# A minibinder for NADH-quinone oxidoreductase subunit C

The target is NADH-quinone oxidoreductase subunit C from Parachlamydiales.

Target sequence: MNTLPDFDEINNNHLILSLNNALLCEIRPNMRRISFEYLKDQKKILLYFFYDTPPTQDDLDYDVEGTIIAEMGAFFPDEMQIEEKSVVLPYPQRLPNSGTGVYRRYEPPLPEDMVK

Starting binder: MRYEDAEQLVKEVIKNMPDEKKRFQNTEWLEKYEVVVEKMIKSGRYSDDTLRTKMLGVLLYMLLN

Structure prediction before any mutation:
Amino acid sequence: MNTLPDFDEINNNHLILSLNNALLCEIRPNMRRISFEYLKDQKKILLYFFYDTPPTQDDLDYDVEGTIIAEMGAFFPDEMQIEEKSVVLPYPQRLPNSGTGVYRRYEPPLPEDMVK
Amino acid sequence: MRYEDAEQLVKEVIKNMPDEKKRFQNTEWLEKYEVVVEKMIKSGRYSDDTLRTKMLGVLLYMLLN
């Protein structure tokens, strides 16, 4: 009967909903993909940010990633750990498909993907 | 939305929750989320519609769970 689900009830849908809410107006043009891995037994969320270019100094000063984490954390008990990893992977390097993707930037198709 | 309007919305939702849910929605969570909202308001980076949408998303999540 909690306003927040027990850890046993928390699944990927809860994480997707929380992250979607947190990402509103937080996406920067150089973010290519945002995904997570849920390590349920460890009460941990691994949150991945894939960038085309390094975060700007303004985004680092504001701590955009930390703000997203704090917004996401409001959906879960304090024991939930959210850890981020940021990777600079310039387009057209291929993004990984691992984890649960929540955001992917529109990017032109790579030449080898344009089959005619 | 002014900060006071967003704060009032959150407080009204919490006040109207069943007591059983309130015990797991301790004041530490409310304070944590309000700090984030205050930072967002002071930054000037977010429109009122964005802030309202974020707040309603949290409140809807709490209501449904």

Every structure here, and every gain, loss or tie in binding, is computed rather than measured.

## The binder's helices and connecting loops

Q: Does a binder with Trp29Leu in helix 2 and Thr50Ile in helix 3 show enhanced affinity? The starting design has no reliable placement on the target, so its contacts are unknown.

A: No, predicted affinity is comparable, and the placement stays uncertain. The start remains the parent sequence, the best design so far and the basis for the next trial.

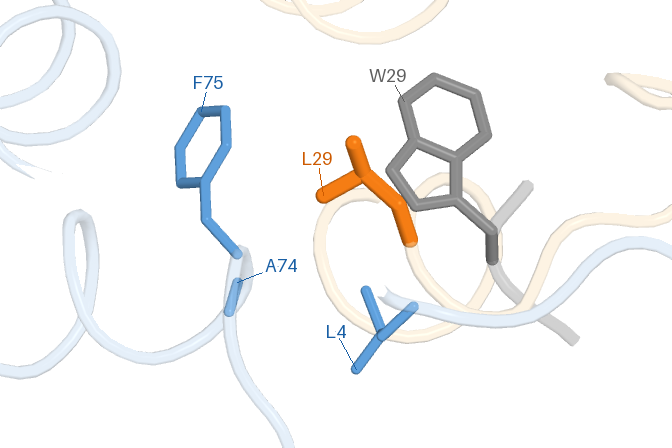
Trp29Leu near target Leu4, Ala74 and Phe75, with the old binder overlaid on the new pose (old side chain gray, new orange, target residues blue). Each close-up shows one of several predicted models, with close polar atoms joined by dashes; some don't hold up in repeat predictions, and the text doesn't count them.

Q: What happens to binding when the binder's loops carry Met17Ile and Arg45Lys?

A: It is predicted to stay level. Both swaps preserve side-chain character, one hydrophobic and one positive, which may be why.

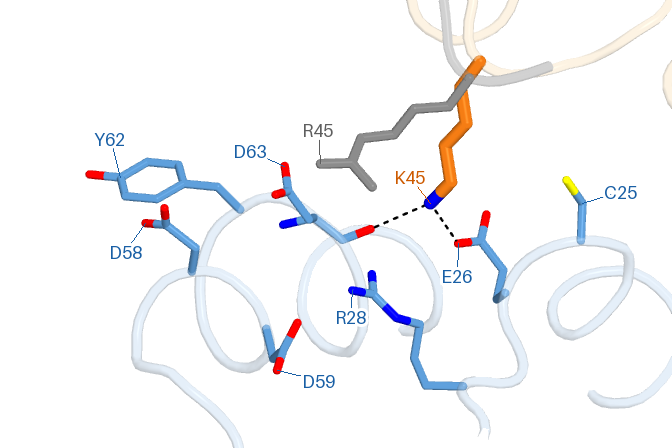
Arg45Lys with target Glu26, Asp58, Asp59 and Tyr62.

Q: What would you expect from Trp29Ala alone?

A: Expect roughly unchanged binding. The large ring seems to offer this parent sequence no net benefit.

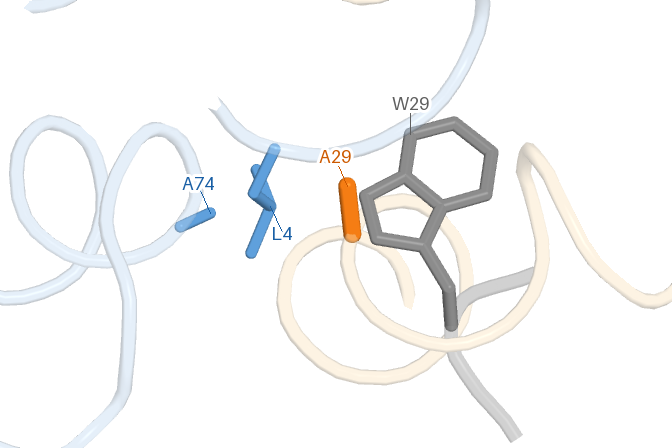
Trp29Ala near target Leu4 and Ala74, with the old binder overlaid.

Q: Do Arg45Ile in a loop and Met62Ser in helix 3 enhance affinity?

A: No, computed affinity is diminished. A charge and a hydrophobic side chain disappear together, and either loss could be responsible.

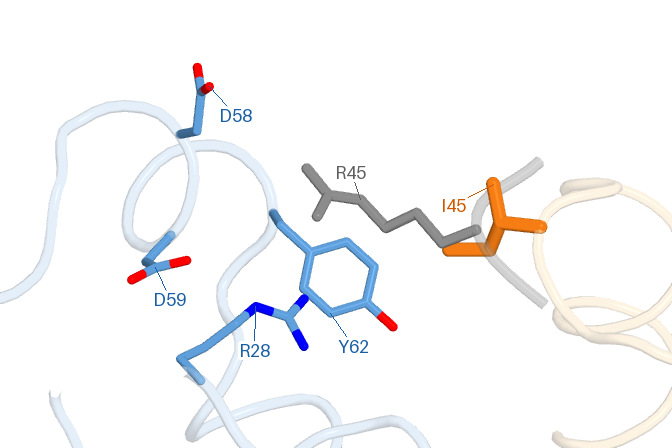
Arg45Ile with target Arg28, Asp58, Asp59 and Tyr62.

Q: What happens with Lys21Val in helix 2 and Lys54His in helix 3?

A: Modelled binding deteriorates. Two positive charges go, but without a trustworthy complex the cause is unclear.

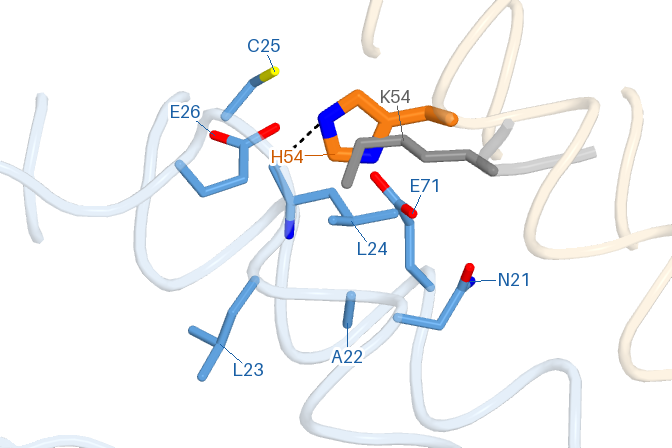
Lys54His with target Asn21, Leu24, Glu26 and Glu71.

Q: What would you expect from Glu20Leu in helix 2 plus the loop mutation Arg45Leu?

A: Expect weaker binding. Both variants with a hydrophobic residue at 45 fare worse while the lysine variant holds level, hinting that charge helps, though each carries a second mutation.

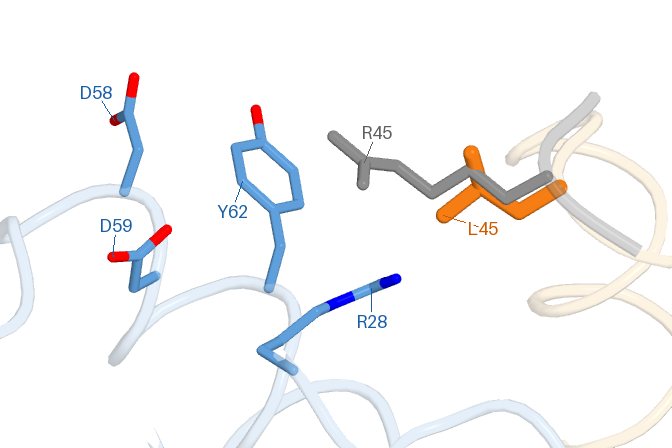
Arg45Leu with target Arg28, Asp58, Asp59 and Tyr62.

Q: Does Glu20Asp enhance affinity over the parent sequence?

A: No, the prediction is comparable. Shortening this side chain while keeping its charge appears to matter little.

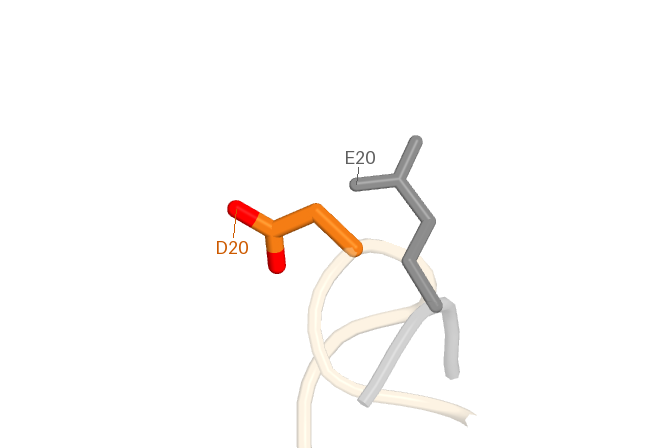
Glu20Asp with the old binder overlaid and no target residue close enough to draw.

## Along helices 2 and 3

Q: What happens when the binder carries Val36Met in helix 2 and Lys54Phe in helix 3?

A: Predicted binding deteriorates. Both side chains grow bulkier, and their effects cannot be separated.

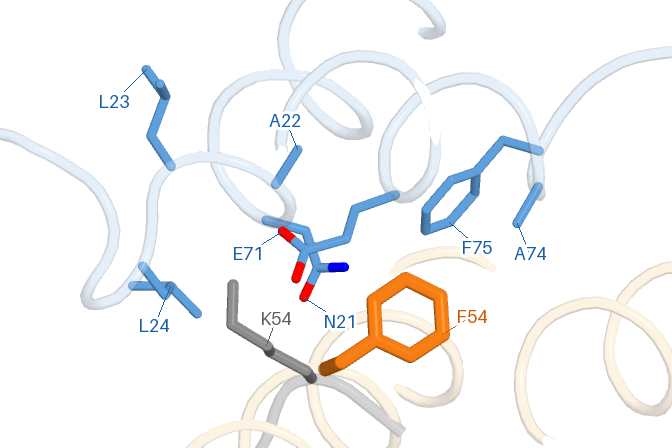
Lys54Phe with target Asn21, Leu24, Glu71 and Phe75.

Q: What would you expect from reversing a charge with Lys54Glu?

A: Expect weaker binding. This single mutation suggests that the lysine matters, although no dependable contacts show why.

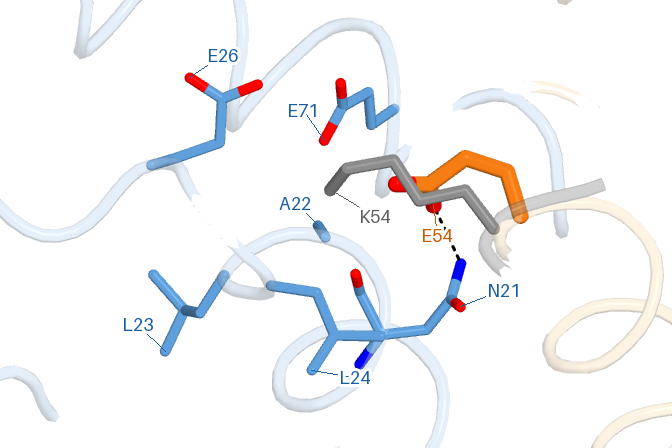
Lys54Glu with target Ala22, Leu24, Glu26 and Glu71.

Q: Does Lys54Met enhance affinity?

A: No, modelled affinity is diminished. Methionine is long and flexible like lysine, so the missing charged tip is the likely cause.

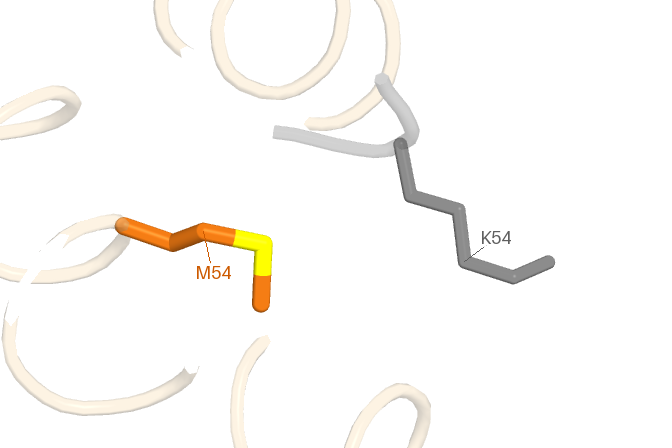
Lys54Met with the old binder overlaid and no target residue within drawing range.

Q: What happens when Lys32Asp in helix 2 accompanies Lys54His?

A: Binding is computed to deteriorate. That fits the other replacements of binder Lys54, though the charge reversal at 32 may contribute.

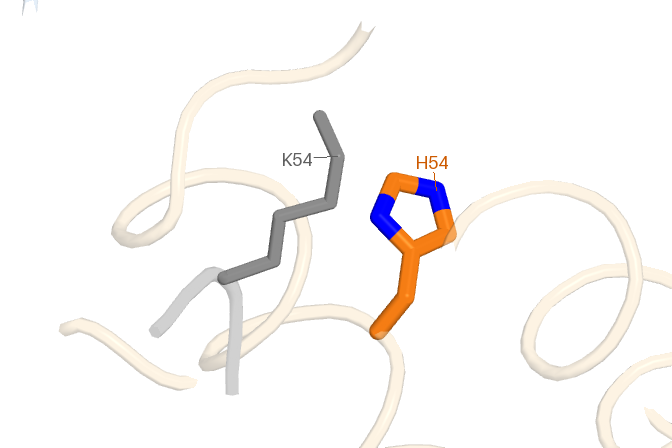
Lys54His with the old binder overlaid and no target residue near enough to show.

Q: What would you expect from Thr50Leu and Thr53Ile, both in helix 3?

A: Expect roughly unchanged binding. Even with more hydrophobic surface, the binder's position remains unresolved.

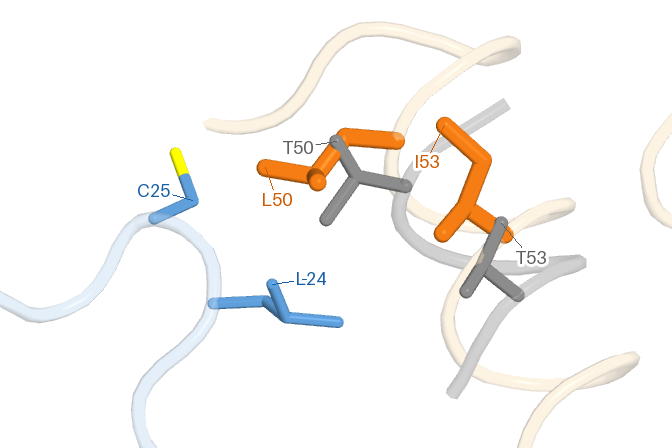
Thr50Leu and Thr53Ile with target Leu24 and Cys25.

Q: Does pairing Phe24Ala in helix 2 with Thr50Ile enhance affinity?

A: Yes, predicted affinity is enhanced, and both mutations enter the parent sequence. The binder now has a credible placement, with its Ile50 against target Cys25 and its Ala24 making no consistent contact. Thr50Ile brought no gain alongside Trp29Leu, so removing an obstructive phenylalanine may matter here, but neither mutation is tested alone.

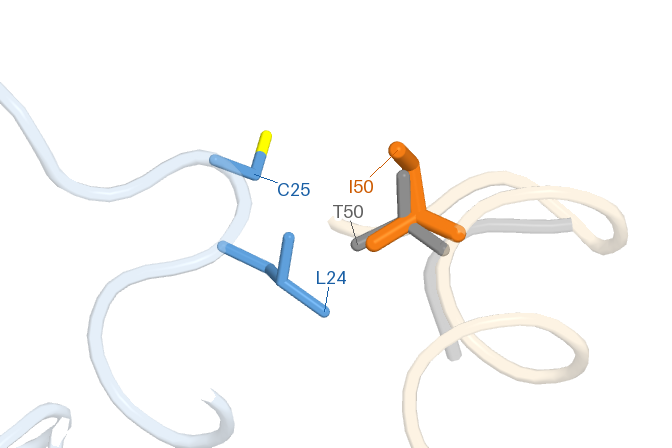
Thr50Ile with target Leu24 and Cys25.

## Helix 3 and the surface around target Asn21

Q: What happens with Val58Gln and Asn65Asp? Binder Val58, in helix 3, grazes target Asn21 and Phe75, while the terminal Asn65 rests on target His14.

A: Predicted binding stays level, and neither mutation is kept. Gln58 hydrogen-bonds to target Asn21, but binder Tyr33 and Lys54 lose their bonds to that residue, and Asp65 lets go of target His14. Helix 2 gains contacts with target Thr3, Leu4 and Glu9, so gains and losses may cancel.

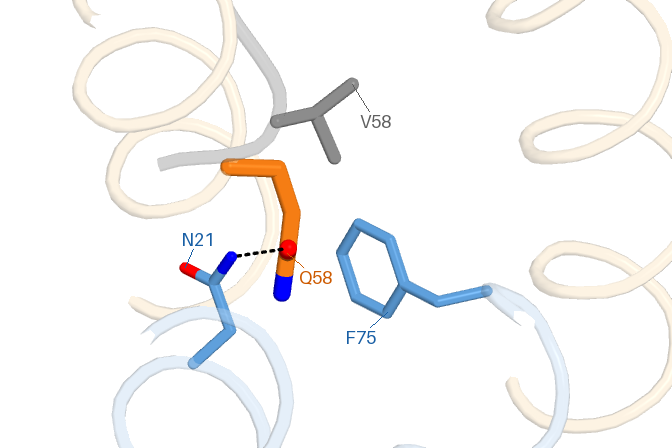
Val58Gln with target Asn21 and Phe75.

Q: What would you expect from Lys54Gln? The lysine hydrogen-bonds to the backbone of target Asn21, Ala22 and Leu24 and forms a salt bridge with target Glu71.

A: Expect weaker binding, so the lysine stays. The variant can no longer be placed reliably. Glutamine can donate hydrogen bonds but cannot form a salt bridge, and all the replacements tried here suggest that the site favors lysine's charged amine.

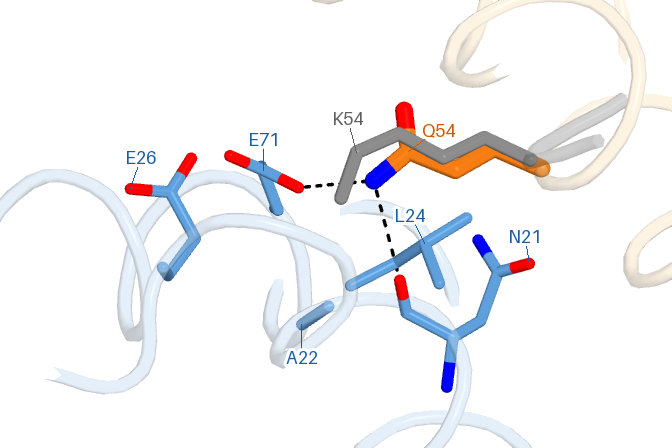
Lys54Gln with target Asn21, Ala22, Leu24, Glu26 and Glu71.

## Helix 2 and the target's N-terminal region

Q: Do Gln25Arg and Glu28Gln enhance affinity? Both original helix 2 residues brush target Thr3 and Leu4, and Gln25 also skims target Pro5.

A: Yes, computed affinity is enhanced, and both are carried forward. Arg25 settles against target Pro5, while Gln28 still makes only light contact. The pair also makes the binder more positive, which may suit acidic target residues such as Glu9, but the credit cannot be divided.

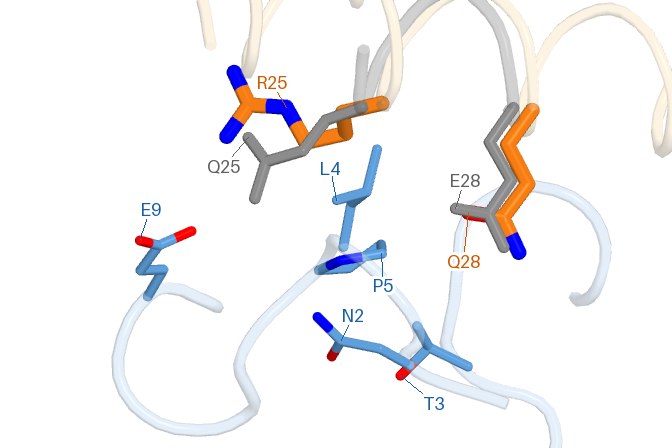
Gln25Arg and Glu28Gln with target Thr3, Leu4, Pro5 and Glu9.

Q: What happens with Arg25Leu and Tyr46Trp? Binder Arg25 leans on target Pro5, and Tyr46, in a binder loop, lies against target Glu26 and hydrogen-bonds to it.

A: Modelled binding deteriorates sharply, and the parent sequence stands. The variant has no dependable bound position. Losing tyrosine's hydroxyl, adding a larger ring or removing arginine's charge could each contribute.

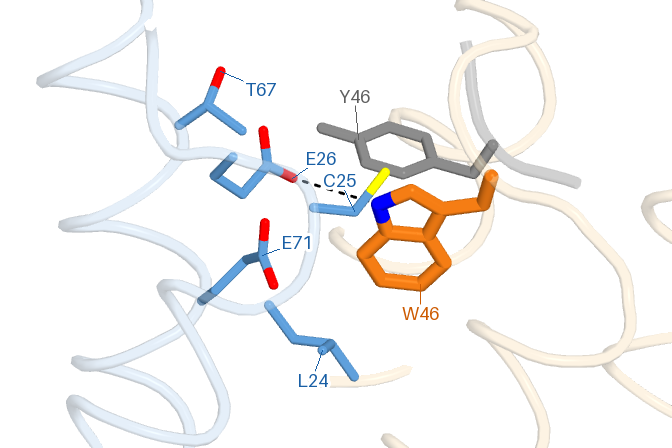
Tyr46Trp with target Leu24, Cys25, Glu26, Thr67 and Glu71.

Q: What would you expect from Trp29Leu in the current parent sequence, where the tryptophan sits against target Pro5 and Phe75?

A: Expect much stronger binding, and the mutation is kept. Leu29 nestles against target Ala74 and Phe75. Binder Ala24 and Arg25 gain hydrogen bonds to target Thr3, although binder Arg45 loses its salt bridge with target Glu26.

The smaller side chain may let helix 2 sit closer. Leucine (paired with Thr50Ile) and alanine made no clear difference in the starting design, so the benefit probably depends on the other helix 2 mutations.

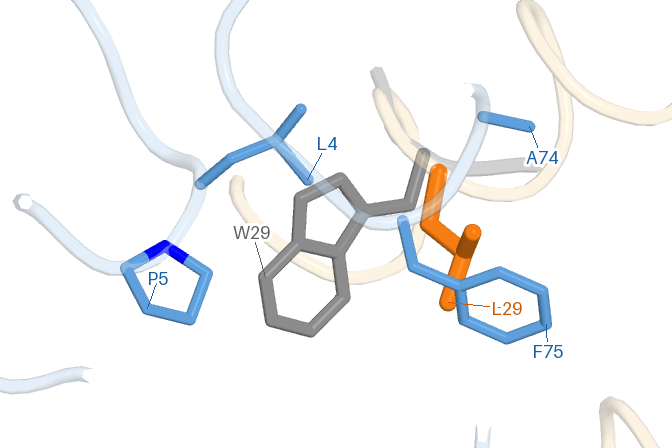
Trp29Leu with target Leu4, Pro5, Ala74 and Phe75.

Q: Do Lys32Trp and Tyr61Leu enhance affinity? Binder Lys32 touches target Leu4 and Ala74, hydrogen-bonds to the backbone of target Gly73 and Phe76, and forms a salt bridge with target Asp78. Binder Tyr61, in helix 3, covers target His14, Leu17, Ser18 and Phe75.

A: No, predicted affinity is greatly diminished, and neither is kept. Trp32 retains only the contact with target Ala74, Leu61 no longer reaches target His14, and binder Ala24 and Arg25 lose their bonds to target Thr3. These losses probably outweigh new helix 3 contacts with target Asn21 and Leu24, though neither mutation can be blamed alone.

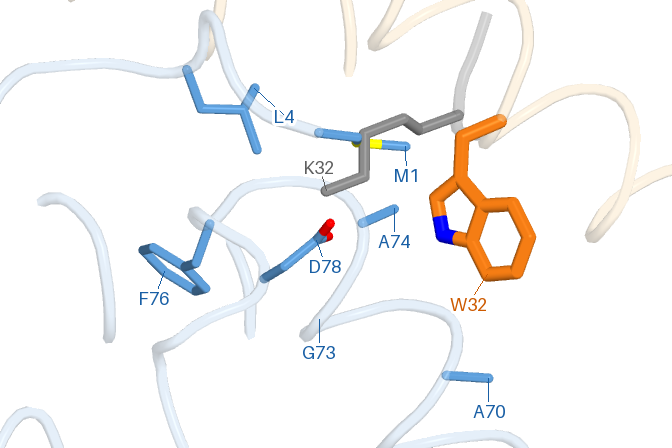
Lys32Trp with target Leu4, Gly73, Ala74, Phe76 and Asp78.

## The whole interface

The best design carries Phe24Ala, Gln25Arg, Glu28Gln, Trp29Leu and Thr50Ile, and is predicted to bind far better than the start.

Final binder: MRYEDAEQLVKEVIKNMPDEKKRARNTQLLEKYEVVVEKMIKSGRYSDDILRTKMLGVLLYMLLN

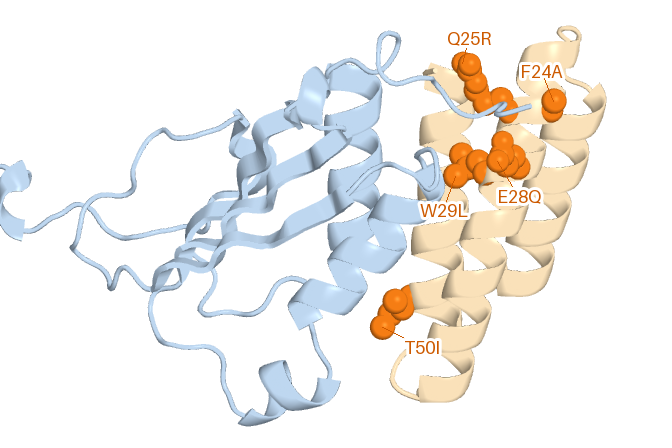
The final complex, with the target pale blue, the binder pale orange and side chains that differ from the start as orange spheres.

The predictions favor positive side chains where the target offers backbone oxygens beside acidic residues. Binder Lys54 has the strongest support: it bonds to the backbone of target Ala22 and Leu24 and pairs with target Glu26 and Glu71. Binder Lys32 plays a similar part near target Asp78, as does binder Arg25 between target Thr3 and Glu9.

Elsewhere on helix 2, they favor a combination of small Ala24, neutral polar Gln28 bonding to target Thr3 and Leu4, and medium-sized hydrophobic Leu29 against target Ala74 and Phe75. Binder Ile50 supplies hydrophobic contact with target Cys25. Binder Tyr33 and Tyr46 hydrogen-bond to target Asn21 and Glu26 respectively, while binder Tyr61 covers the surface around target Leu17.

The predictions argue against replacing binder Lys54 or keeping large aromatic rings at binder positions 24 and 29. Less directly, because the evidence comes from paired mutations, they also discourage trading the charges at 25, 32 and 45 for hydrophobic side chains, or giving up the tyrosines at 46 and 61.